Nanobody design review: Imm33 domain-containing protein

The target was a bacterial immunity protein containing an Imm33 domain.

Target sequence: MINNSDFGGFIVSNNILEGKPIRYTFRDQSSIPQLNGWNLLSIEDDEEYLSDAANFKILGADSIYEIAPVMLEIFEAPYGTDLCWLYEEGVHVGFYDLIEERETTIEEILSSAK

Starting nanobody, numbered sequentially along the chain: EVQLVESGGGLVQPGGSLRLSCAASGFTFSNYFMSWVRQAPGKGLEWVAVISTSGSNIDYVDSVKGRFTISRDNAKKSLYLQMNSLRAEDTAVYYCARSRNYLQVQLVGALGVRGQGTLVTVSS

Here is the predicted structure of the unmutated complex.
Amino acid sequence: MINNSDFGGFIVSNNILEGKPIRYTFRDQSSIPQLNGWNLLSIEDDEEYLSDAANFKILGADSIYEIAPVMLEIFEAPYGTDLCWLYEEGVHVGFYDLIEERETTIEEILSSAK
Amino acid sequence: EVQLVESGGGLVQPGGSLRLSCAASGFTFSNYFMSWVRQAPGKGLEWVAVISTSGSNIDYVDSVKGRFTISRDNAKKSLYLQMNSLRAEDTAVYYCARSRNYLQVQLVGALGVRGQGTLVTVSS
């Protein structure tokens, strides 16, 4: 199921599904009601990879919970949110806000200007 | 806030040329693929062209290949569409849009923010 009525669909890089690290997540508006606007990209997603639609899938919240549960914690962040994932020893430890250009917290992400 | 402002439309005769511009603000322009999409009177949106972040990957809908050229200037946060050999079928409101991957482009409705558009009319 590519959509859940509570969450809708996420666009996700196949590199992430193959186990490569998530590096970027951002939220764009969409006129497709089944899409929630969230996109997840890997550090392995170079310009050529990004230029091929076959390298991406639409996933529902159940699938996202298995690979990136923090996305459900920040789900309500406003459109325009643009984040880099921060890791220590291979473990996700936080986010860097690419708009505000500083480290940020889940609380701040959810309360950002809309 | 994310803003995209299109300009350069107008009335031209078949075979004529126009150059469209899109001024971007409120986001890191150089991190995004940019597209032109168009909507003819009474029709749905049609993707026209896309250009990658560096400009190294460019693609067009078949009906405009060889006639239209998409380009970008990351320093000026601007996107362009040079339209040559215009035909009546090119009549539409033209919009610019942002994305970070080609699935967004393929779906068209998943493209990012678009502005008010600029009208191109090609009179036969």
């Amino acid at each position: 199921m590519i959509n859940n009525s509570d969450f809708g669909g996420f666009i996700v890089s196949n590199n992430i599904l193959e186990g490569k690290p998530i590096r970027y997540t951002f939220r764009d508006q969409s006129s497709i009601p089944q899409l929630n606007g969230w996109n997840l990209l890997s550090i392995e997603d170079d310009e050529e990879y990004l230029s091929d639609a076959a390298n991406f899938k639409i996933l529902g919240a159940d699938s996202i919970y298995e690979i990136a549960p923090v996305m459900l914690e920040i789900f309500e962040a406003p459109y325009g949110t643009d984040l880099c994932w921060l890791y220590e020893e291979g473990v996700h430890v936080g986010f860097y806000d690419l708009i505000e250009e500083r480290e940020t917290t889940i609380e701040e992400i959810l309360s950002s200007a809309k | 806030e994310v803003q995209l402002v299109e300009s350069g439309g107008g009335l031209v005769q078949p075979g004529g040329s126009l150059r469209l511009s899109c001024a971007a603000s409120g986001f890191t322009f150089s991190n995004y693929f940019m597209s032109w999409v168009r909507q003819a009177p009474g029709k749905g949106l049609e993707w026209v062209a896309v250009i990658s972040t560096s400009g190294s990957n460019i693609d067009y809908v078949d009906s405009v290949k060889g006639r239209f050229t998409i380009s970008r200037d990351n320093a000026k946060k601007s996107l362009y569409l040079q339209m040559n050999s215009l035909r009546a079928e090119d009549t539409a409101v033209y919009y610019c849009a942002r994305s970070r991957n080609y699935l967004q482009v393929q779906l068209v409705g998943a493209l990012g923010v678009r502005g008010q558009g600029t009208l191109v009319t090609v009179s036969s």

All structures and binding effects here were computed rather than measured, and could be mistaken.

With N57->P/G109->A, predicted binding weakened. In CDR2, the binder's position 57 only grazed the target before and after. In CDR3, A109 kept glycine's backbone hydrogen bond with target S31, traded one to S30 for another to S31, and touched I32. These contacts did not explain the loss, though either mutation may have restricted its loop. The starting design remained the current lead.

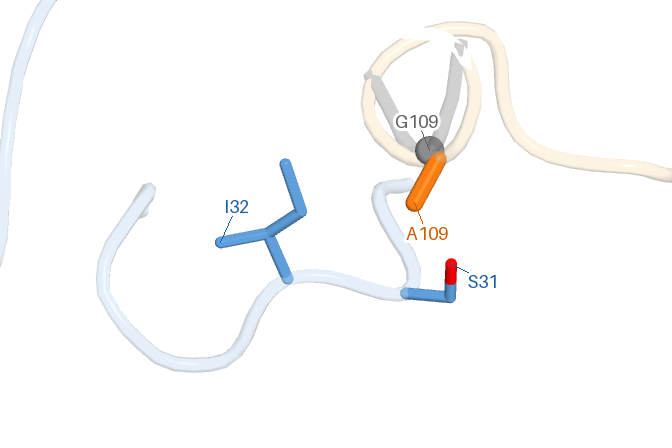
G109->A beside target S31 and I32, with the old side chain in gray, the new one in orange and target residues in blue. These views use one predicted model apiece and draw its polar contacts as dashes; the text counts only contacts that most of the models share.

The next step was G55->N/G112->L, and modelled binding worsened. The binder's N55 lost glycine's faint contact with target E47. L112 lay against the target's Q29, S30 and S31, but the binder's G109 lost its backbone hydrogen bond to S30, suggesting that the added bulk disturbed the fit along this loop. Neither mutation was kept.

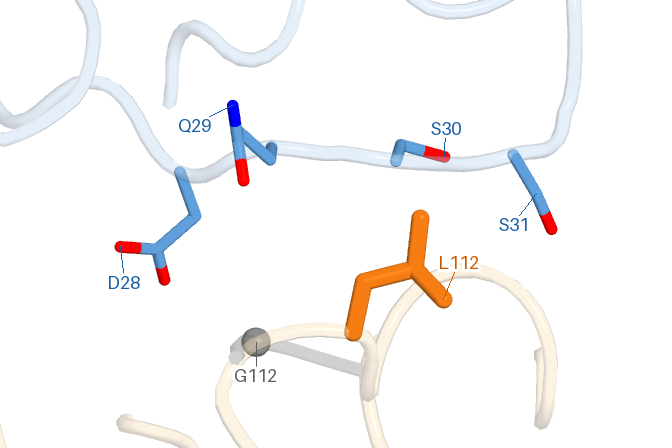
G112->L beside target D28, Q29, S30 and S31.

For the N101->F/G109->D variant, the predicted strength of binding grew. In CDR3, N101 had hydrogen bonded to target N39 and touched F56. Phenylalanine instead spread across the target's I11, F26, N39, L41, L50 and F56, a largely hydrophobic patch suited to an aromatic ring. D109 contacted target S31 and I32 much as alanine had. The binder lost its Y32 hydrogen bond to target D82 and its R98 salt bridge to target D28, but burying the patch may have outweighed that. Both mutations entered the current lead.

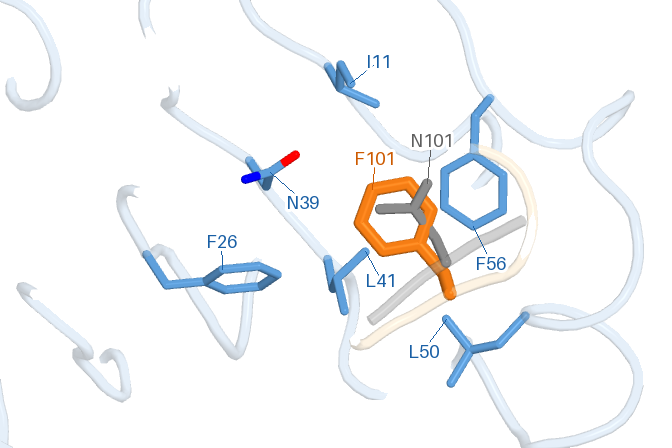
N101->F among target I11, F26, N39, L41, L50 and F56.

The binder bearing F33->T/S56->H was predicted to stick far worse than the current lead. F33 in CDR1 had rested on the target's helical L50 and S51, while S56 in CDR2 had hydrogen bonded to target E47. The variant could not be placed reliably, so its contacts were unknown, and it was dropped.

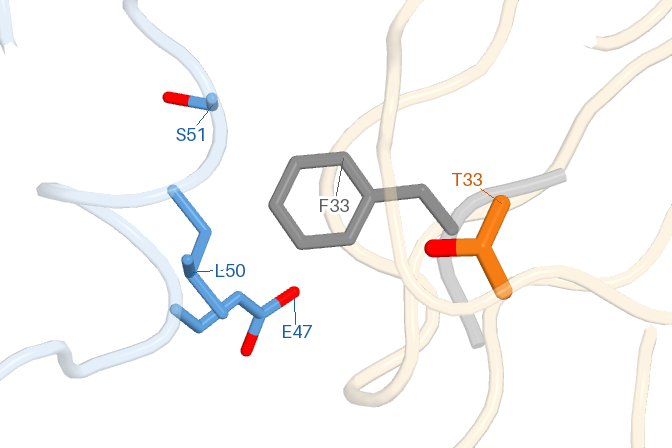
F33->T near target E47, L50 and S51.

With F101->Y/D109->G, computed binding weakened. Tyrosine covered the same patch as phenylalanine and added a hydrogen bond to target N39. Glycine kept the backbone pairing with target S31 but lost the other bond to it and the contact with I32. Either burying a hydroxyl or loosening that loop could have been the cost. The current lead kept F101 and D109.

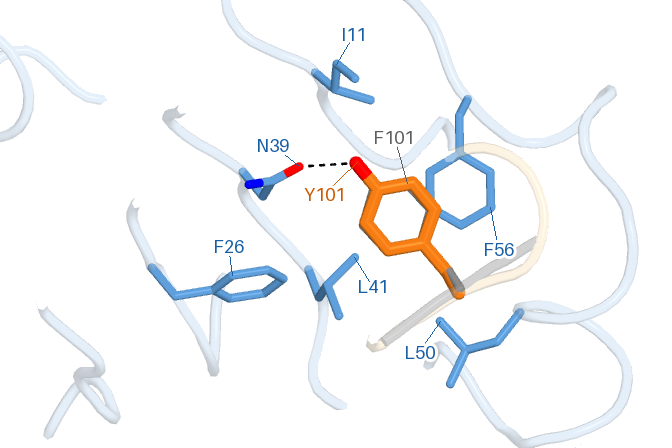
F101->Y among target I11, F26, N39, L41, L50 and F56.

Next came L103->I/D109->M, for which predicted binding worsened sharply. The binder's L103 had touched target A53, and isoleucine also reached I11 and F56. Methionine reproduced aspartate's contacts with target S31 and I32. Nothing in these contacts accounted for so large a drop, and the pair was discarded despite touching more of the target.

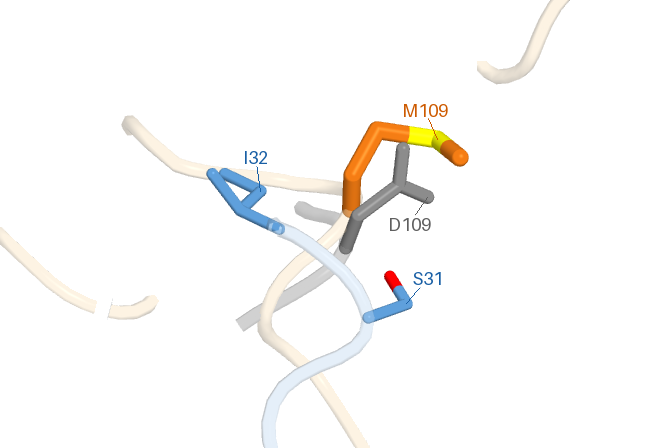
D109->M beside target S31 and I32.

For the F33->N/T53->A variant, the expected strength of binding shrank greatly. The mutations removed the binder's ring against target L50 and S51, along with a CDR2 hydroxyl at target E47. No dependable bound arrangement emerged, and the current lead stood. This second loss involving F33 suggested that the ring mattered, although each step had also changed a partner of E47.

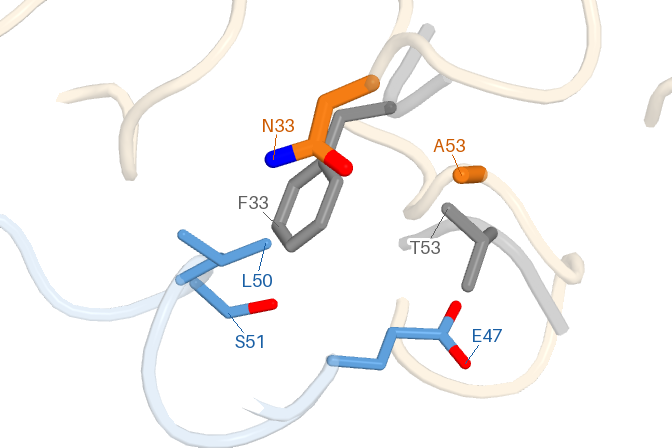
F33->N/T53->A near target E47, L50 and S51.

The binder bearing T53->W/Y102->K/Q106->L was predicted to stick far better than the current lead. W53 kept threonine's hydrogen bonding to target E47 and laid its large ring against E47 and L50. In CDR3, K102 preserved tyrosine's backbone bond with target L50 and contact with S51, while position 106 still only brushed target A53. Elsewhere, the binder's L103 gained contact with target F56, and its N57 and D109 lost hydrogen bonds to target E48 and S31, respectively. Tryptophan's cover of the helix was a plausible source of the gain, but was not tested alone. All three mutations were carried forward.

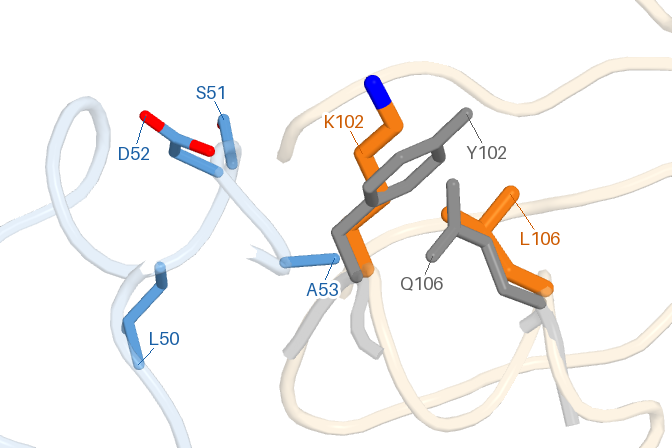
Y102->K/Q106->L beside target L50, S51, D52 and A53.

With F101->P/D109->N, modelled binding weakened severely. The binder's F101 had filled the hydrophobic patch, and D109 had hydrogen bonded to target S30 and touched I32. The variant had no trustworthy placement and was set aside. Proline would both remove the aromatic surface and constrain the CDR3 backbone, making it a likely contributor.

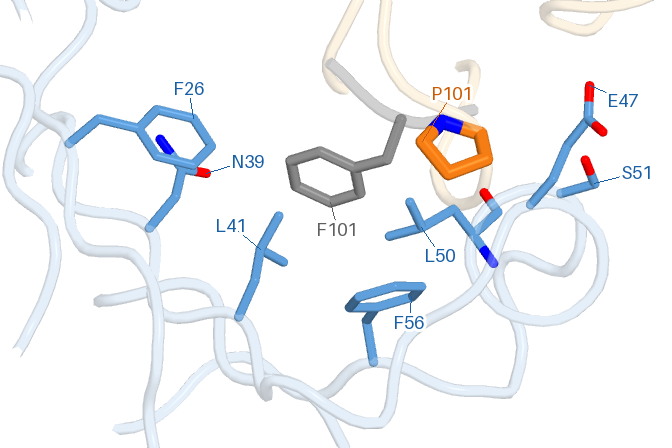
F101->P laid onto the earlier design's pose, near target F26, N39, L41, L50 and F56.

The following step was S56->L/N57->R, and predicted binding held about level. L56 gave up serine's hydrogen bond to target E47, and the binder's W53 lost one there too. R57 kept asparagine's contact with target S51 and added a salt bridge to E48, while the binder's D109 gained a bond to the backbone of target S31. Gains and losses appeared to cancel, and the current lead was unchanged.

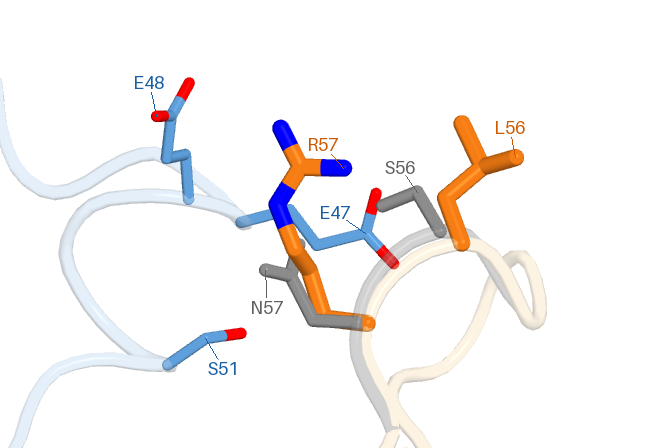
S56->L/N57->R beside target E47, E48 and S51.

For the S52->W/K102->M/L107->Y variant, computed binding strength fell steeply. The binder's S52 had sat against target E47 and hydrogen bonded to it, K102 had paired with the backbone of target L50, and L107 had touched target I32. The new complex was too uncertain to read and was not kept. Tryptophan may have been too bulky for the serine's place.

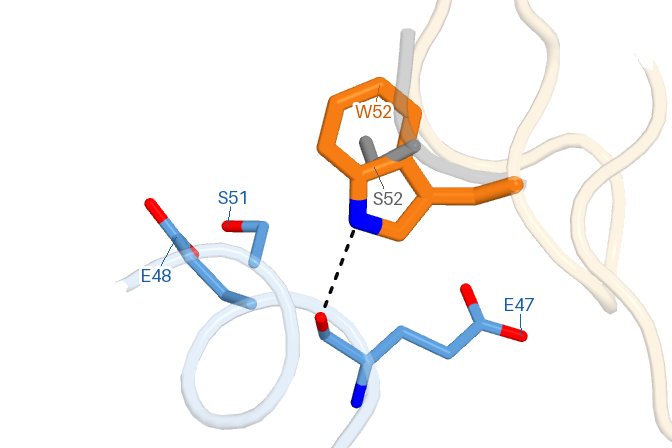
S52->W near target E47, E48 and S51.

The binder bearing W53->S/K102->A/D109->E was expected to stick worse than the current lead. S53 retained only the backbone bond to target E47, losing the ring's contacts with E47 and L50. A102 kept lysine's contacts, while E109 still touched target S30 but no longer hydrogen bonded to it. The contacts therefore pointed toward binder positions 53 and 109, and none of the mutations was retained.

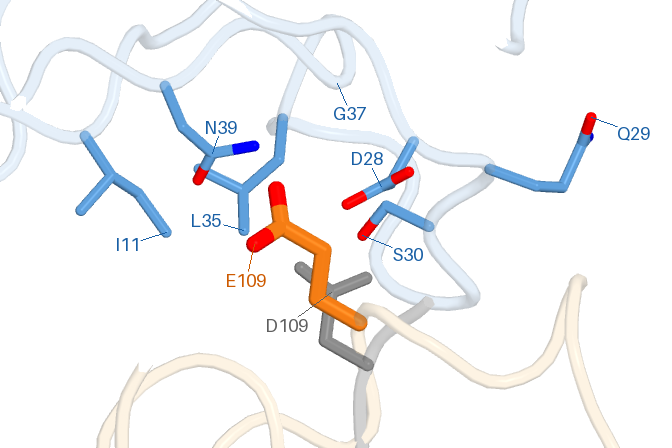
D109->E with nearby target residues including D28, Q29, S30 and N39.

With S52->H/N57->Q/D109->N, predicted binding weakened greatly. The replaced residues had engaged target E47, S51 and the S30 loop, respectively, and no reliable complex showed what their successors did. A ring in place of the binder's S52 had again accompanied a large loss, but so had D109->N, leaving the cause unresolved. The current lead stayed.

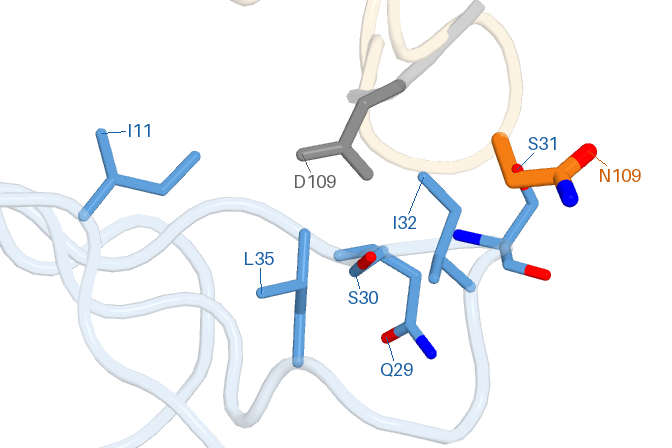
D109->N laid onto the earlier design's pose, near target Q29, S30, S31 and I32.

Then came S54->K/L107->V, and modelled binding became much worse. In CDR2, K54 kept the backbone bond to target E47 but lost serine's side-chain bond, and formed no salt bridge despite its opposite charge. The shorter V107 scarcely reached target I32, and the binder's D109 lost contact with I32 too. Both the helix and the loop thus seemed less well held, and the pair was rejected.

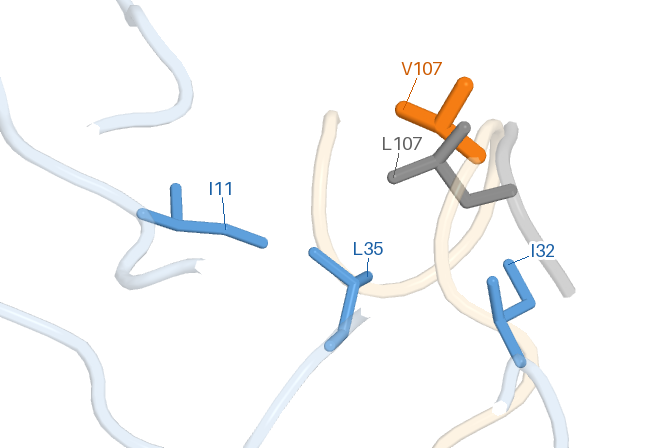
L107->V near target I11, I32 and L35.

For the W53->S/N57->V/D109->E variant, the predicted strength of binding shrank sharply. S53 again lost tryptophan's cover of the helix, while V57 kept contact with target S51. E109 exchanged the hydrogen bond to target S30 for one to N39, but brought its negative charge close to target D28. The binder's L103 also lost contact with target I11. Repulsion may help explain why this fared worse than the earlier step sharing two of its mutations. It too was dropped.

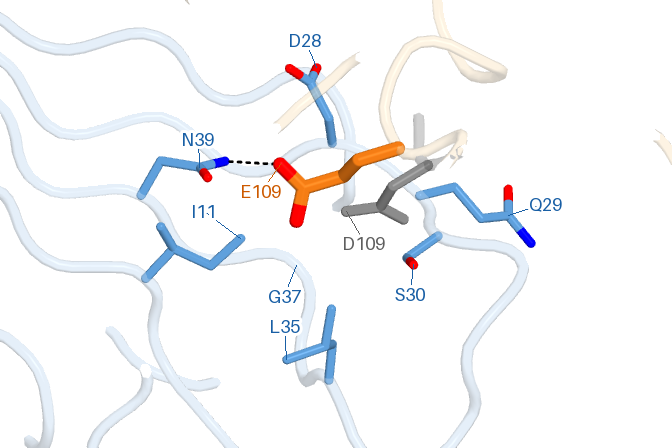
D109->E among target I11, D28, S30, L35 and N39.

The binder bearing L107->Y/D109->G was computed to stick less well than the current lead. Y107 maintained contact with target I32 and added a backbone hydrogen bond to S31. Glycine, however, only skimmed the target loop where aspartate had held S30 and I32, and the binder's W53 lost a bond to target E47. The missing aspartate was a plausible cause, and the current lead kept L107 and D109.

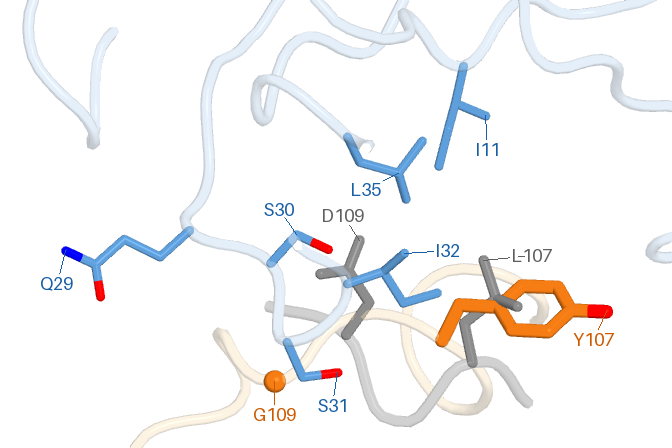
L107->Y/D109->G beside target Q29, S30, S31 and I32.

With S99->A/A110->G, predicted binding improved. Position 99 in CDR3 had no lasting target contact as either residue. G110 kept alanine's backbone pairing with target Q29 but stopped pressing against D28. The binder's D109 gained a hydrogen bond to the backbone of target S31, while W53 lost a bond to target E47 and L103 lost contact with target I11. Glycine may have let the loop settle more comfortably, though the contacts gave no clear explanation. Both mutations were kept.

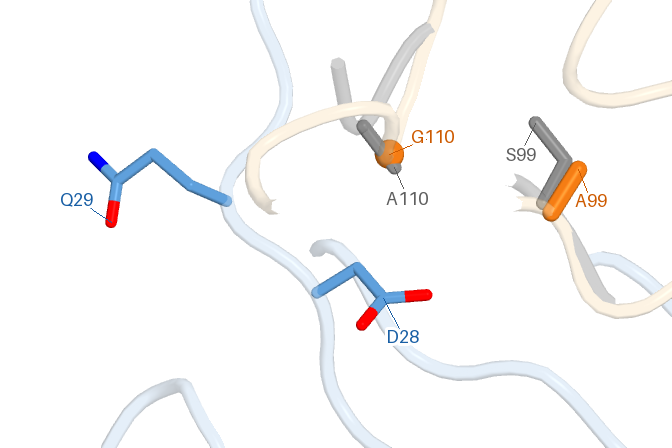
S99->A/A110->G with target D28 and Q29.

The best design overall carried T53->W/S99->A/N101->F/Y102->K/Q106->L/G109->D/A110->G. It had a confidently modelled interface and was predicted to bind far better than the starting nanobody.

Final sequence: EVQLVESGGGLVQPGGSLRLSCAASGFTFSNYFMSWVRQAPGKGLEWVAVISWSGSNIDYVDSVKGRFTISRDNAKKSLYLQMNSLRAEDTAVYYCARARFKLQVLLVDGLGVRGQGTLVTVSS

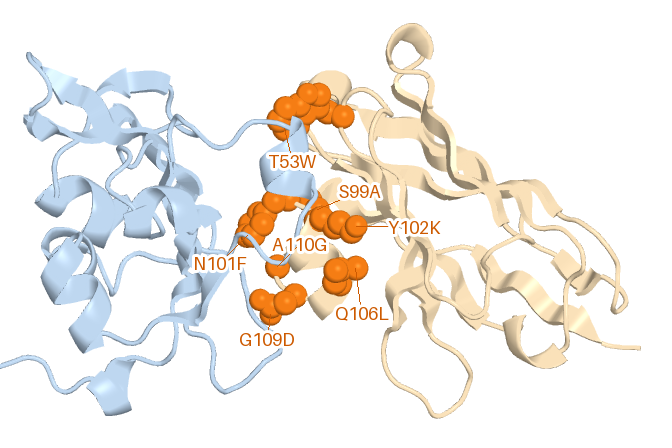
The whole final complex, with the target in pale blue, the binder in pale orange and side chains that differ from the start as orange spheres.

The predictions favored a binder that held the target's hydrophobic patch, helix and loop together, although mutations always came in groups, so each single-residue preference remained an inference. On the patch around target I11, F26, L41 and F56, they favored phenylalanine at binder position 101, with leucine at 103. Nearby, the binder's unmutated R100 and Q104 supplied a salt bridge to target D82 and a hydrogen bond to target D28.

At the helix, they favored small hydrogen-bonding serines at binder positions 52 and 54 around target E47, and aromatic rings at 33 and 53 against target L50. The binder's S56 also bonded to E47, but could be replaced at little predicted cost alongside N57->R. Position 102 bonded through its backbone and kept its contacts as tyrosine, lysine or alanine. Along the target loop from Q29 to I32, the preference was for aspartate at binder position 109, followed by glycine, which arrived with alanine at 99.

The changes to avoid, on these predictions, were bulky residues at binder positions 52 and 54, small ones at 33 and 53, proline or tyrosine at 101, and replacements for D109, including a longer acid able to approach target D28.